Mutations in a nanobody modeled against an MmcQ/YjbR family protein

The target was the MmcQ/YjbR family DNA-binding protein of Enterococcus diestrammenae.

Target sequence: MLQRAVVSEYISTNFGTSEDFLFEKHPSFGVFRHPISGKWFGVLMEIPRRKLYVSEADDEDIVILNVKINPELGEILRNKPGIYAAYHMNKQHWVSLDLSQLSELSEVVQLVEDSFKLTR

Starting nanobody, numbered sequentially: QVQLVESGGGLVQAGDSLRLSCAASGLTSRINAMGWFRQAPGREREFVASIIRNGDTYYGTDSVKGRFAISRDNAKNTMYLQMNSLKPEDTAVYYCAANVRLPGGRFERYWGQGTQVTVSS

Modelled complex:
Amino acid sequence: MLQRAVVSEYISTNFGTSEDFLFEKHPSFGVFRHPISGKWFGVLMEIPRRKLYVSEADDEDIVILNVKINPELGEILRNKPGIYAAYHMNKQHWVSLDLSQLSELSEVVQLVEDSFKLTR
Amino acid sequence: QVQLVESGGGLVQAGDSLRLSCAASGLTSRINAMGWFRQAPGREREFVASIIRNGDTYYGTDSVKGRFAISRDNAKNTMYLQMNSLKPEDTAVYYCAANVRLPGGRFERYWGQGTQVTVSS
């Protein structure tokens, strides 16, 4: 299980930014913005499992990372373990990475880098 | 503490070019990105272009991309905005901005005073 803090520190360190907690009703939602433009390129969220897995009996909280994608690659990406249609955001342009299904930071690095370039 | 000073603004005719400069001073080693915003009267400040420490560049709209080019001279701690094929719609105050690392892993955006660009038809 990839830890929230590991992902947050990686993004903050490598992209020169920090989590913004913008939502009073969702205090765990952390937004990463481009240093100058302020465009969102990542969102860390703690959500009930049922928000992502429609037929799941287990409703424990999970941590997801939303990142922007090239919509032409969406079907391929969503077929990979741990990558799903985005919770809360545009499902054609974003995916959710379920950190509980991932074990290593290397599994998210390229997707975060791609999101940073796409969100300019 | 970082200070930013813009220069190069002025009055030009549509179709002309201008180059804006932004000189950074102070704790410039803590700057990880620089960029330009502009603000026309009665409008909100809008993102124009940015350049990251690694040299990557980003542009706000398609109408700016292809006409404007951001660049940096690290030896002079100076960022430039080359503006070509200027239109009356480009008339605004142009502000330099820098993203600066603060103690405790925080970041803050610093602003210059702005330089006026006026494009007449």
């Amino acid at each position: 299980m990839l830890q929230r803090a590991v992902v947050s520190e990686y993004i903050s360190t490598n992209f020169g930014t920090s989590e913004d907690f913008l939502f009073e009703k969702h205090p765990s939602f952390g937004v990463f913005r481009h240093p100058i433009s302020g465009k969102w390129f990542g969102v860390l969220m703690e959500i009930p499992r049922r928000k992502l897995y429609v037929s799941e009996a287990d409703d424990e909280d999970i941590v997801i990372l939303n990142v922007k994608i090239n919509p032409e690659l969406g079907e391929i990406l969503r077929n990979k373990p741990g990558i799903y249609a985005a919770y809360h955001m545009n499902k054609q342009h974003w995916v959710s990475l379920d950190l509980s299904q991932l074990s290593e930071l290397s599994e998210v690095v390229q997707l975060v880098e791609d999101s940073f370039k796409l969100t300019r | 503490q970082v200070q930013l000073v813009e220069s190069g603004g002025g009055l030009v005719q549509a179709g002309d070019s201008l180059r804006l400069s932004c000189a950074a001073s102070g704790l410039t080693s803590r700057i990880n990105a620089m960029g330009w915003f502009r603000q026309a009267p009665g409008r909100e400040r809008e993102f124009v272009a940015s350049i990251i420490r690694n040299g990557d560049t980003y542009y706000g709209t398609d109408s700016v991309k292809g006409r404007f080019a951001i660049s940096r001279d690290n030896a002079k701690n100076t960022m430039y905005l080359q503006m070509n094929s200027l239109k009356p719609e480009d008339t605004a105050v142009y502000y330099c901005a820098a993203n600066v690392r603060l103690p405790g892993g925080r970041f803050e955006r610093y602003w210059g005073q702005g330089t006026q660009v006026t494009v007449s038809s």

All structures and binding effects described here were computed predictions, not measurements.

Round 1 introduced Tyr58→Thr and Tyr59→Asp into the nanobody's CDR2, and the predicted result was weaker binding. Tyr58 had rested against target His34, Phe116 and Arg120, whereas Tyr59 only grazed Arg120. The variant could not be placed reliably, perhaps because threonine was too short to replace the ring. The starting nanobody remained the working design.

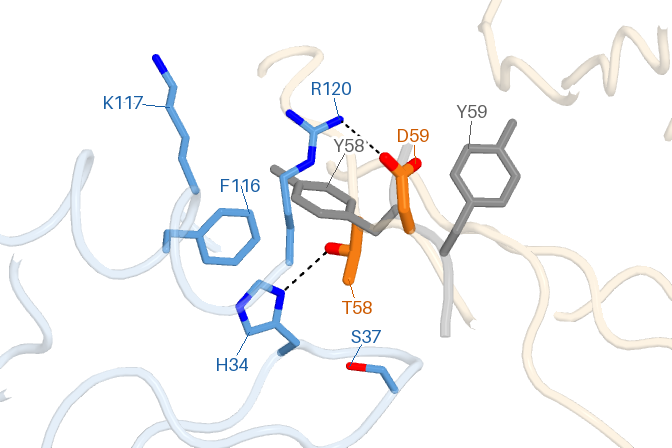
Tyr58→Thr and Tyr59→Asp near target His34, Phe116 and Arg120, with old side chains gray, new ones orange and target residues blue. In every panel, a dashed line is a polar contact in that particular model; the text goes by what most predictions agree on, which may be fewer bonds.

In round 2, Phe107→His and Arg109→Ile in CDR3 likely lost to the working design on predicted binding. Phe107 had covered target Gly16 and Thr17, and Arg109 had hydrogen-bonded to the target's Ile36 backbone. No dependable pose emerged; histidine offered less nonpolar surface, and isoleucine's side chain could not hydrogen-bond.

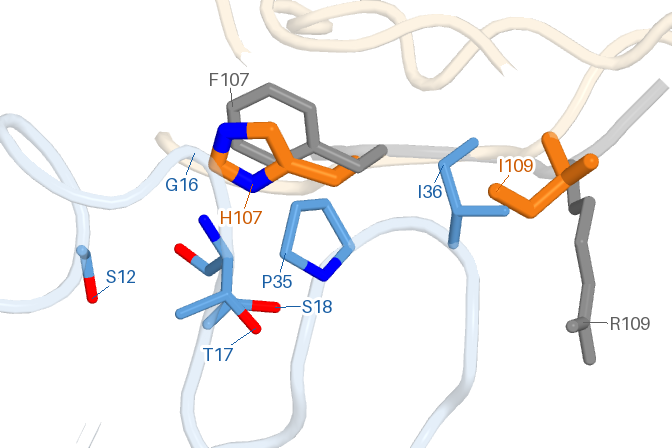
Phe107→His and Arg109→Ile near target Gly16, Thr17 and Ile36.

In round 3, Gly35→Met and Phe107→Tyr were flagged for a large drop in predicted affinity. Gly35, in CDR1, had skimmed target Ile36, so methionine may have crowded that spot. The uncertain model left the effect of tyrosine's added hydroxyl unresolved.

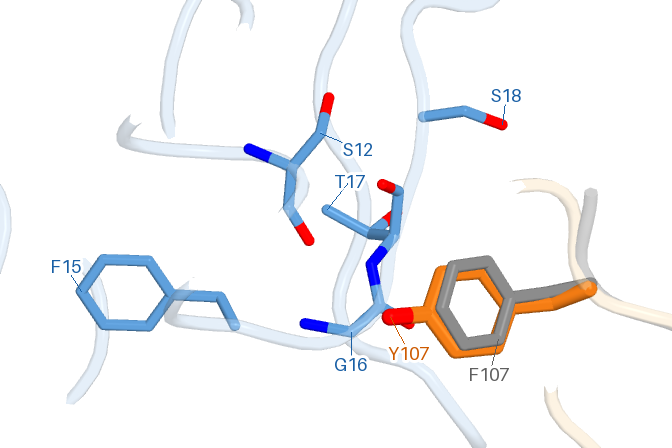
Phe107→Tyr laid onto the earlier pose, near target Gly16, Thr17 and Ser18.

Modeling in round 4 suggested that Asp56→Tyr and Phe107→Trp greatly loosened binding, leaving no credible pose. Asp56, in CDR2, had made no persistent contact. Tryptophan may have fitted the target's Gly16–Thr17 loop poorly, although the partner mutation could also have been responsible.

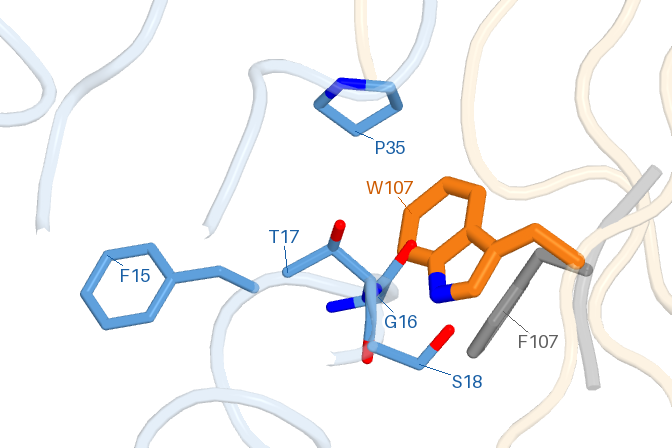
Phe107→Trp laid onto the earlier pose, near target Gly16, Thr17 and Pro35.

For Asn32→Arg and Tyr58→Lys in round 5, the prediction was a sharp deterioration in binding. Asn32, in CDR1, had hydrogen-bonded to the target's Gly16 backbone. The pose became unreliable, possibly because arginine was too long for that bond or because lysine replaced a ring with positive charge near target Arg120.

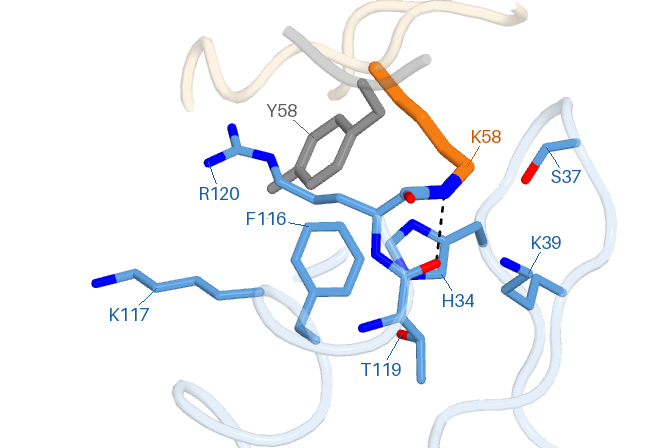
Tyr58→Lys near target Phe116, Lys117 and Arg120.

In round 6, Gly35→Arg and Ser50→Pro were expected to bind far less well than the working design. Both small residues had bordered target Ile36, with Ser50 of CDR2 pressed against it. No clear placement was found. A bulky charge would suit that nonpolar contact poorly, and proline could have distorted the nanobody's strand.

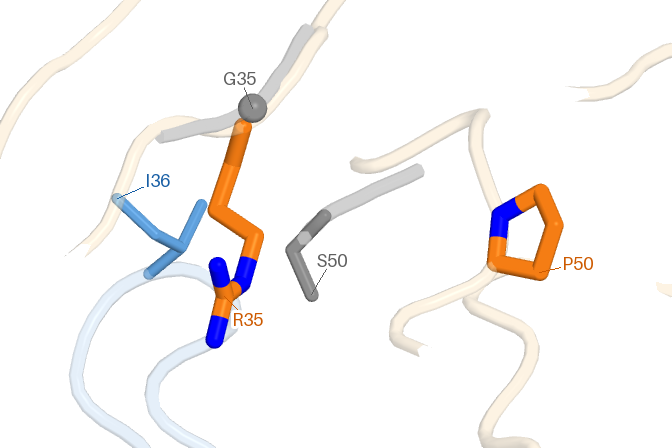
Gly35→Arg and Ser50→Pro laid onto the earlier pose, beside target Ile36.

Round 7 paired Ser50→Ala with Tyr59→Phe, and predicted affinity fell steeply. Each mutation merely removed a hydroxyl, yet the pose became uncertain. The earlier contacts, with target Ile36 and marginally Arg120, did not explain so large a loss.

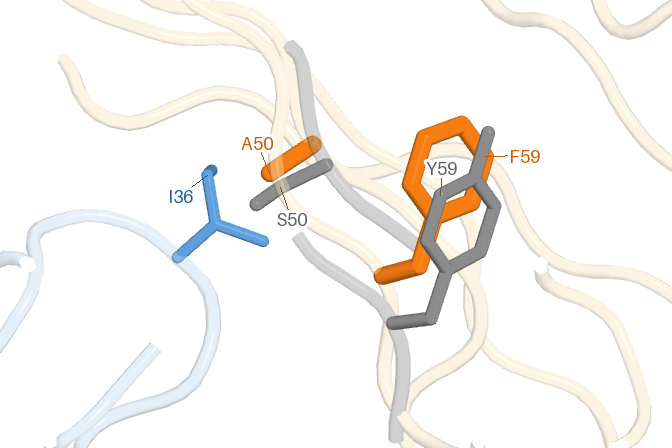
Ser50→Ala and Tyr59→Phe, shown with target Ile36.

In round 8, Ala98→Met and Asn99→Tyr in CDR3 gave much looser modeled binding. Ala98 had brushed target Ile36, while Asn99 lay against target Pro35 and hydrogen-bonded to the Gly16 backbone. The larger replacements may have lacked room, but no trustworthy pose showed this.

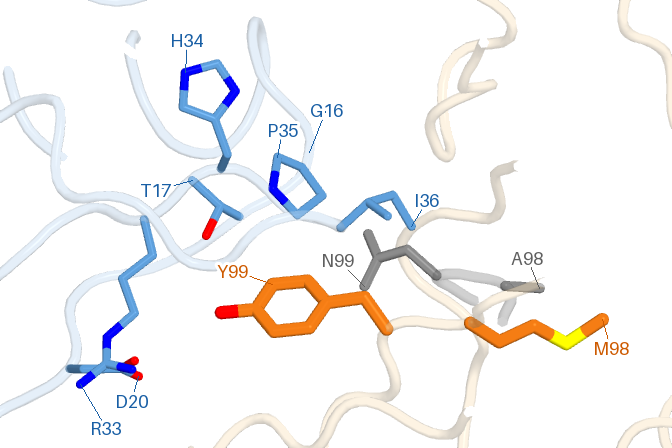
Asn99→Tyr and Ala98→Met near target Gly16, Pro35 and Ile36.

The forecast for Ala98→Arg and Arg109→His in round 9 was a severe loss of binding. The complex could not be modeled with confidence. Arginine may have forced bulk and charge toward target Ile36, while the shorter histidine may not have reached that residue's backbone. None of the mutations so far had been retained.

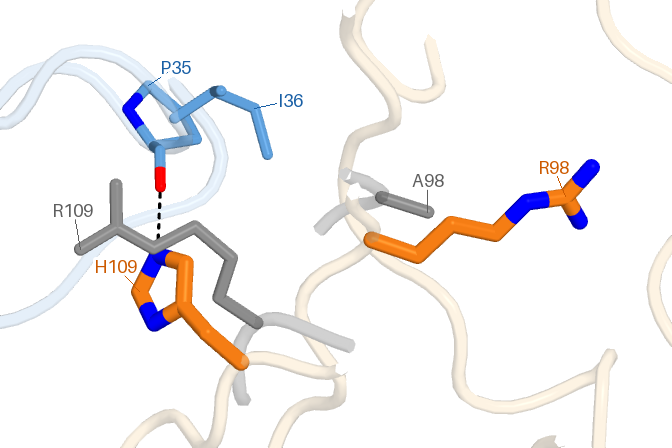
Arg109→His and Ala98→Arg near target Pro35 and Ile36.

In round 10, Tyr58→Phe and Arg109→His likely beat the working design on predicted binding, and both were carried forward. Phe58 kept the packing against target His34, Phe116 and Arg120, which evidently needed no hydroxyl. His109 hydrogen-bonded to the target's backbone at Pro35 instead of Ile36, while nanobody Asn99 lost its bond to target Gly16. Histidine's acceptance here pointed toward Arg98 as the difficulty in round 9.

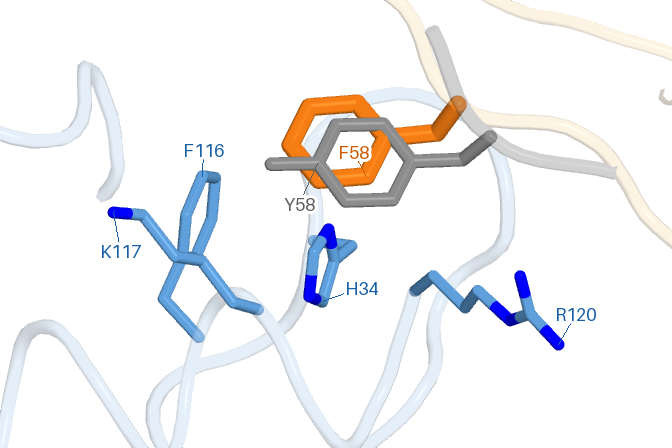
Tyr58→Phe near target His34, Phe116, Lys117 and Arg120.

In round 11, Ile52→Phe and His109→Ile lowered predicted affinity and were discarded. Phe52, in CDR2, still met target Pro35 and Phe116, but Ile109 traded a hydrogen bond for faint contact with target Pro35 and Ile36. Nanobody Asn32 also lost its hold on target Gly16, and Ala33 lost target Pro35, suggesting that CDR1 had been displaced.

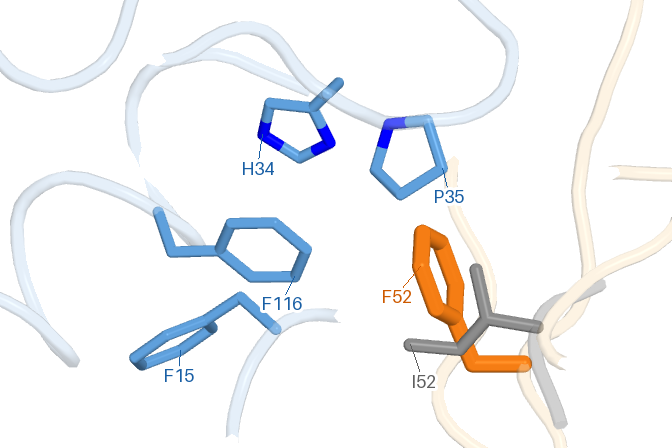
Ile52→Phe near target Pro35 and Phe116.

Modeling in round 12 indicated that Asn32→Arg and Ala33→Gly markedly loosened binding, with no settled pose. Arginine again replaced the asparagine bonded to target Gly16, and glycine removed the methyl group that had touched target Pro35 and Ile36. Either could have unseated CDR1.

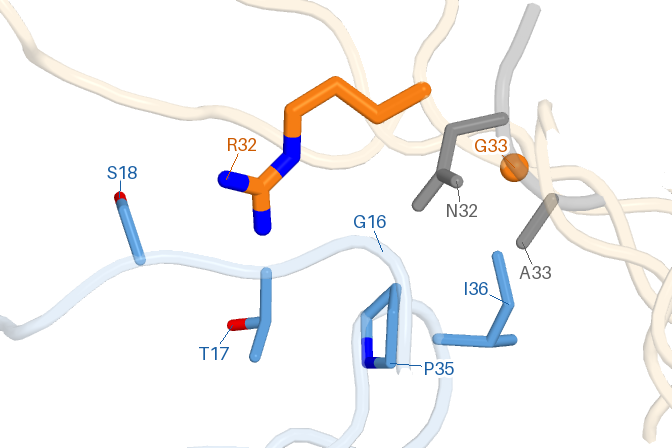
Asn32→Arg and Ala33→Gly near target Gly16, Pro35 and Ile36.

For Met34→Val and Gly35→Val in round 13, predicted binding deteriorated greatly. Both CDR1 residues had only grazed target Ile36, and the variant's position was indeterminate. Like methionine and arginine, valine may have overfilled position 35; shortening Met34 could also have disturbed the nanobody's core.

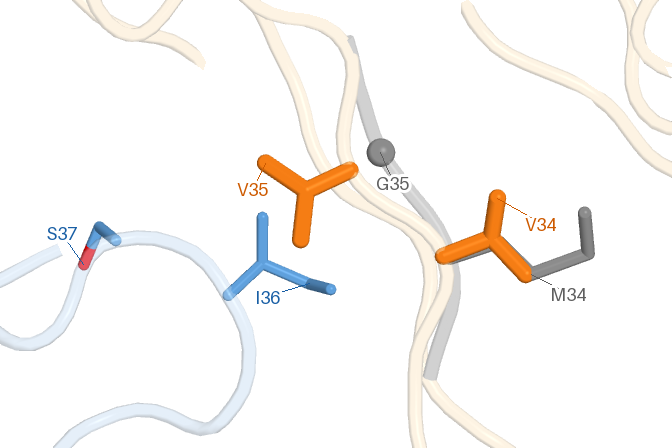
Gly35→Val and Met34→Val laid onto the earlier pose, near target Ile36 and Ser37.

In round 14, Arg106→Tyr and His109→Ile roughly tied with the working design on predicted binding and were not adopted. Neither residue at CDR3 position 106 engaged the target consistently. Ile109 again gave up the bond to target Pro35, so that bond appeared dispensable, and Phe52 became the likelier cause of the loss in round 11.

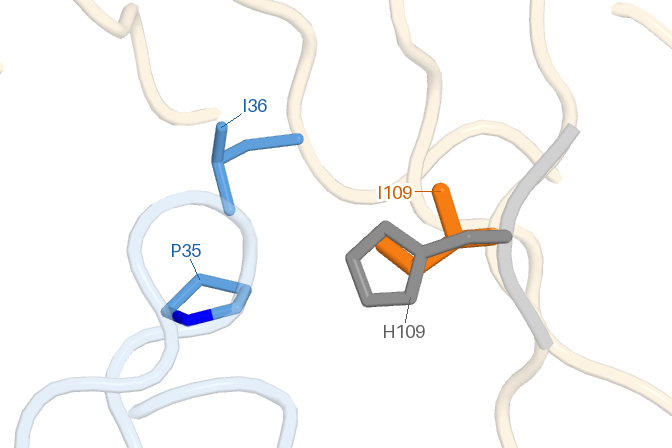
His109→Ile near target Pro35 and Ile36.

In round 15, Phe58→Tyr and Arg106→Gln reduced predicted affinity and were set aside. Tyr58 retained the ring's contacts and added target Lys117, while Gln106 made no lasting contact. The contacts did not explain the decline, although it agreed with round 10 in hinting at a preference for phenylalanine.

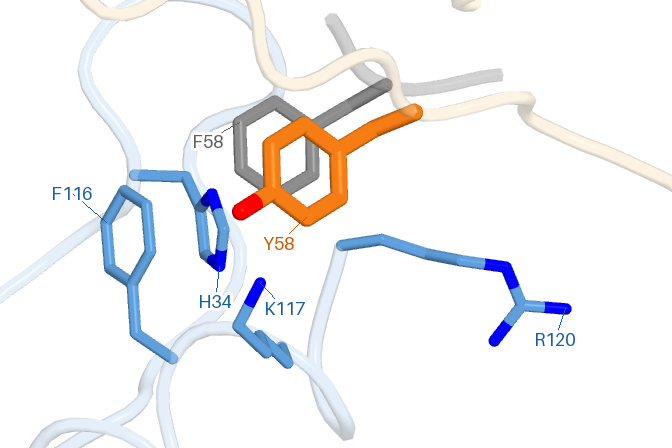
Phe58→Tyr near target His34, Phe116, Lys117 and Arg120.

The complex modeled in round 16 suggested that Ile52→Met and Gly105→Asn tightened binding, and both entered the working design. Met52 preserved packing against target Pro35 and Phe116, where a flexible chain may have fitted better than branched isoleucine or rigid phenylalanine. In CDR3, Asn105 grazed target Ser12 as well as Ser18. Their contributions could not be separated.

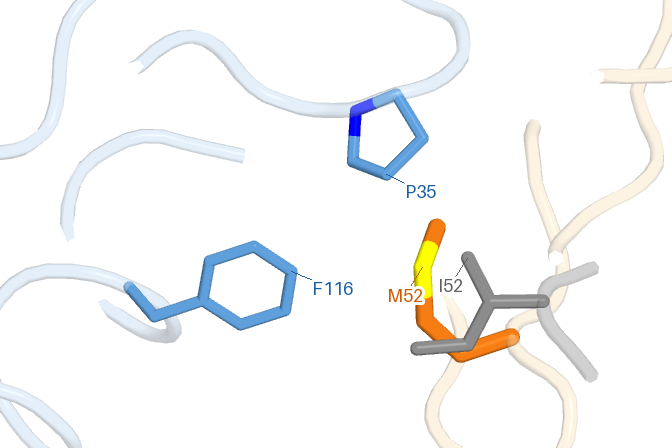
Ile52→Met near target Pro35 and Phe116.

For Ala33→Lys and Arg101→His in round 17, the prediction was far weaker binding, without a reliable pose. Lysine put a long, charged chain where alanine had fitted against target Pro35 and Ile36. Histidine shortened a CDR3 residue that had lightly touched target Ser12, Thr13 and Gly16. Either change could have mattered.

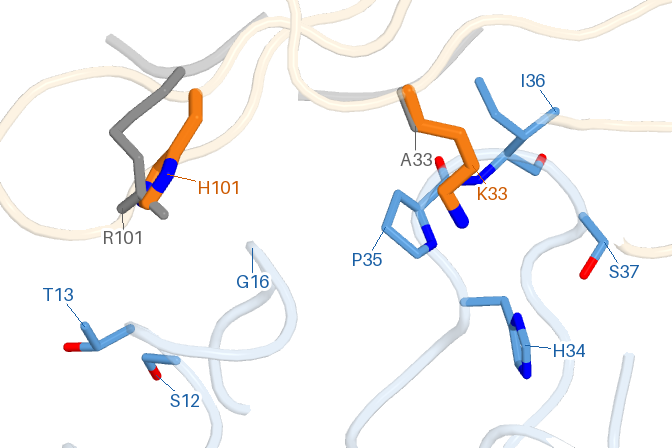
Ala33→Lys and Arg101→His laid onto the earlier pose, near target Ser12, Thr13, Pro35 and Ile36.

In round 18, Asp56→Glu and Asn99→Ser were predicted to outbind the working design and were kept. The longer Glu56 packed against target Lys117, which aspartate had scarcely reached, and their opposite charges may have helped. Ser99 maintained contact with target Pro35 using less bulk, and nanobody Asn105 now settled against target Ser12.

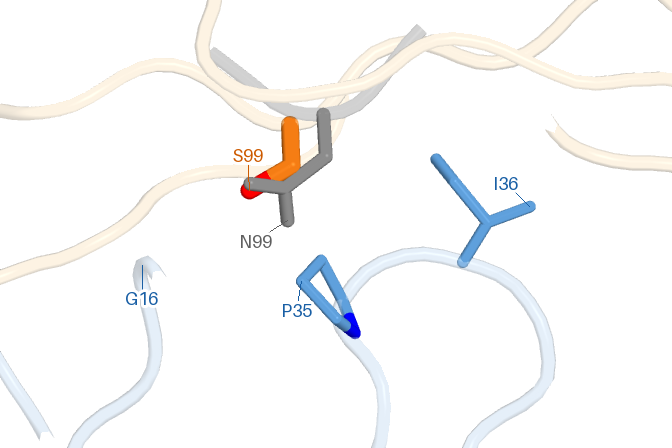
Asn99→Ser near target Gly16, Pro35 and Ile36.

This variant was the best overall, with a confidently modeled interface and far stronger predicted binding than the start. It carried Ile52→Met, Asp56→Glu, Tyr58→Phe, Asn99→Ser, Gly105→Asn and Arg109→His.

Final sequence: QVQLVESGGGLVQAGDSLRLSCAASGLTSRINAMGWFRQAPGREREFVASIMRNGETFYGTDSVKGRFAISRDNAKNTMYLQMNSLKPEDTAVYYCAASVRLPGNRFEHYWGQGTQVTVSS

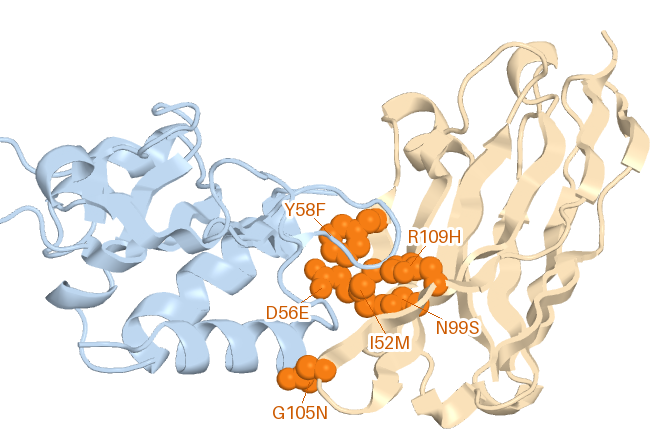
The final complex, with the target pale blue, the nanobody pale orange and mutated side chains as orange spheres.

The predictions favored a close fit around target Pro35 and Ile36, provided by small nanobody residues at 33, 35, 50, 98 and 99 and by framework Phe37 and Phe47. Beside target Phe116, they favored flexible, nonpolar Met52 and aromatic Phe58. Acidic side chains suited the target's basic end, with Glu56 against Lys117 and framework Asp62 forming a salt bridge to Arg120. Nanobody Asn32 hydrogen-bonded to the target's Gly16 backbone and Arg101 to that of Ser12 and Thr13, while Asn105 touched target Ser12 and Phe107 covered target Gly16 to Ser18. Nanobody position 109 appeared more tolerant, although histidine supplied a bond to target Pro35. Because mutations came in pairs, individual preferences remained inferences. The predictions argued against adding bulk or positive charge at the small positions around target Pro35 and Ile36, removing the ring at nanobody position 58, or replacing nanobody Asn32 or Phe107.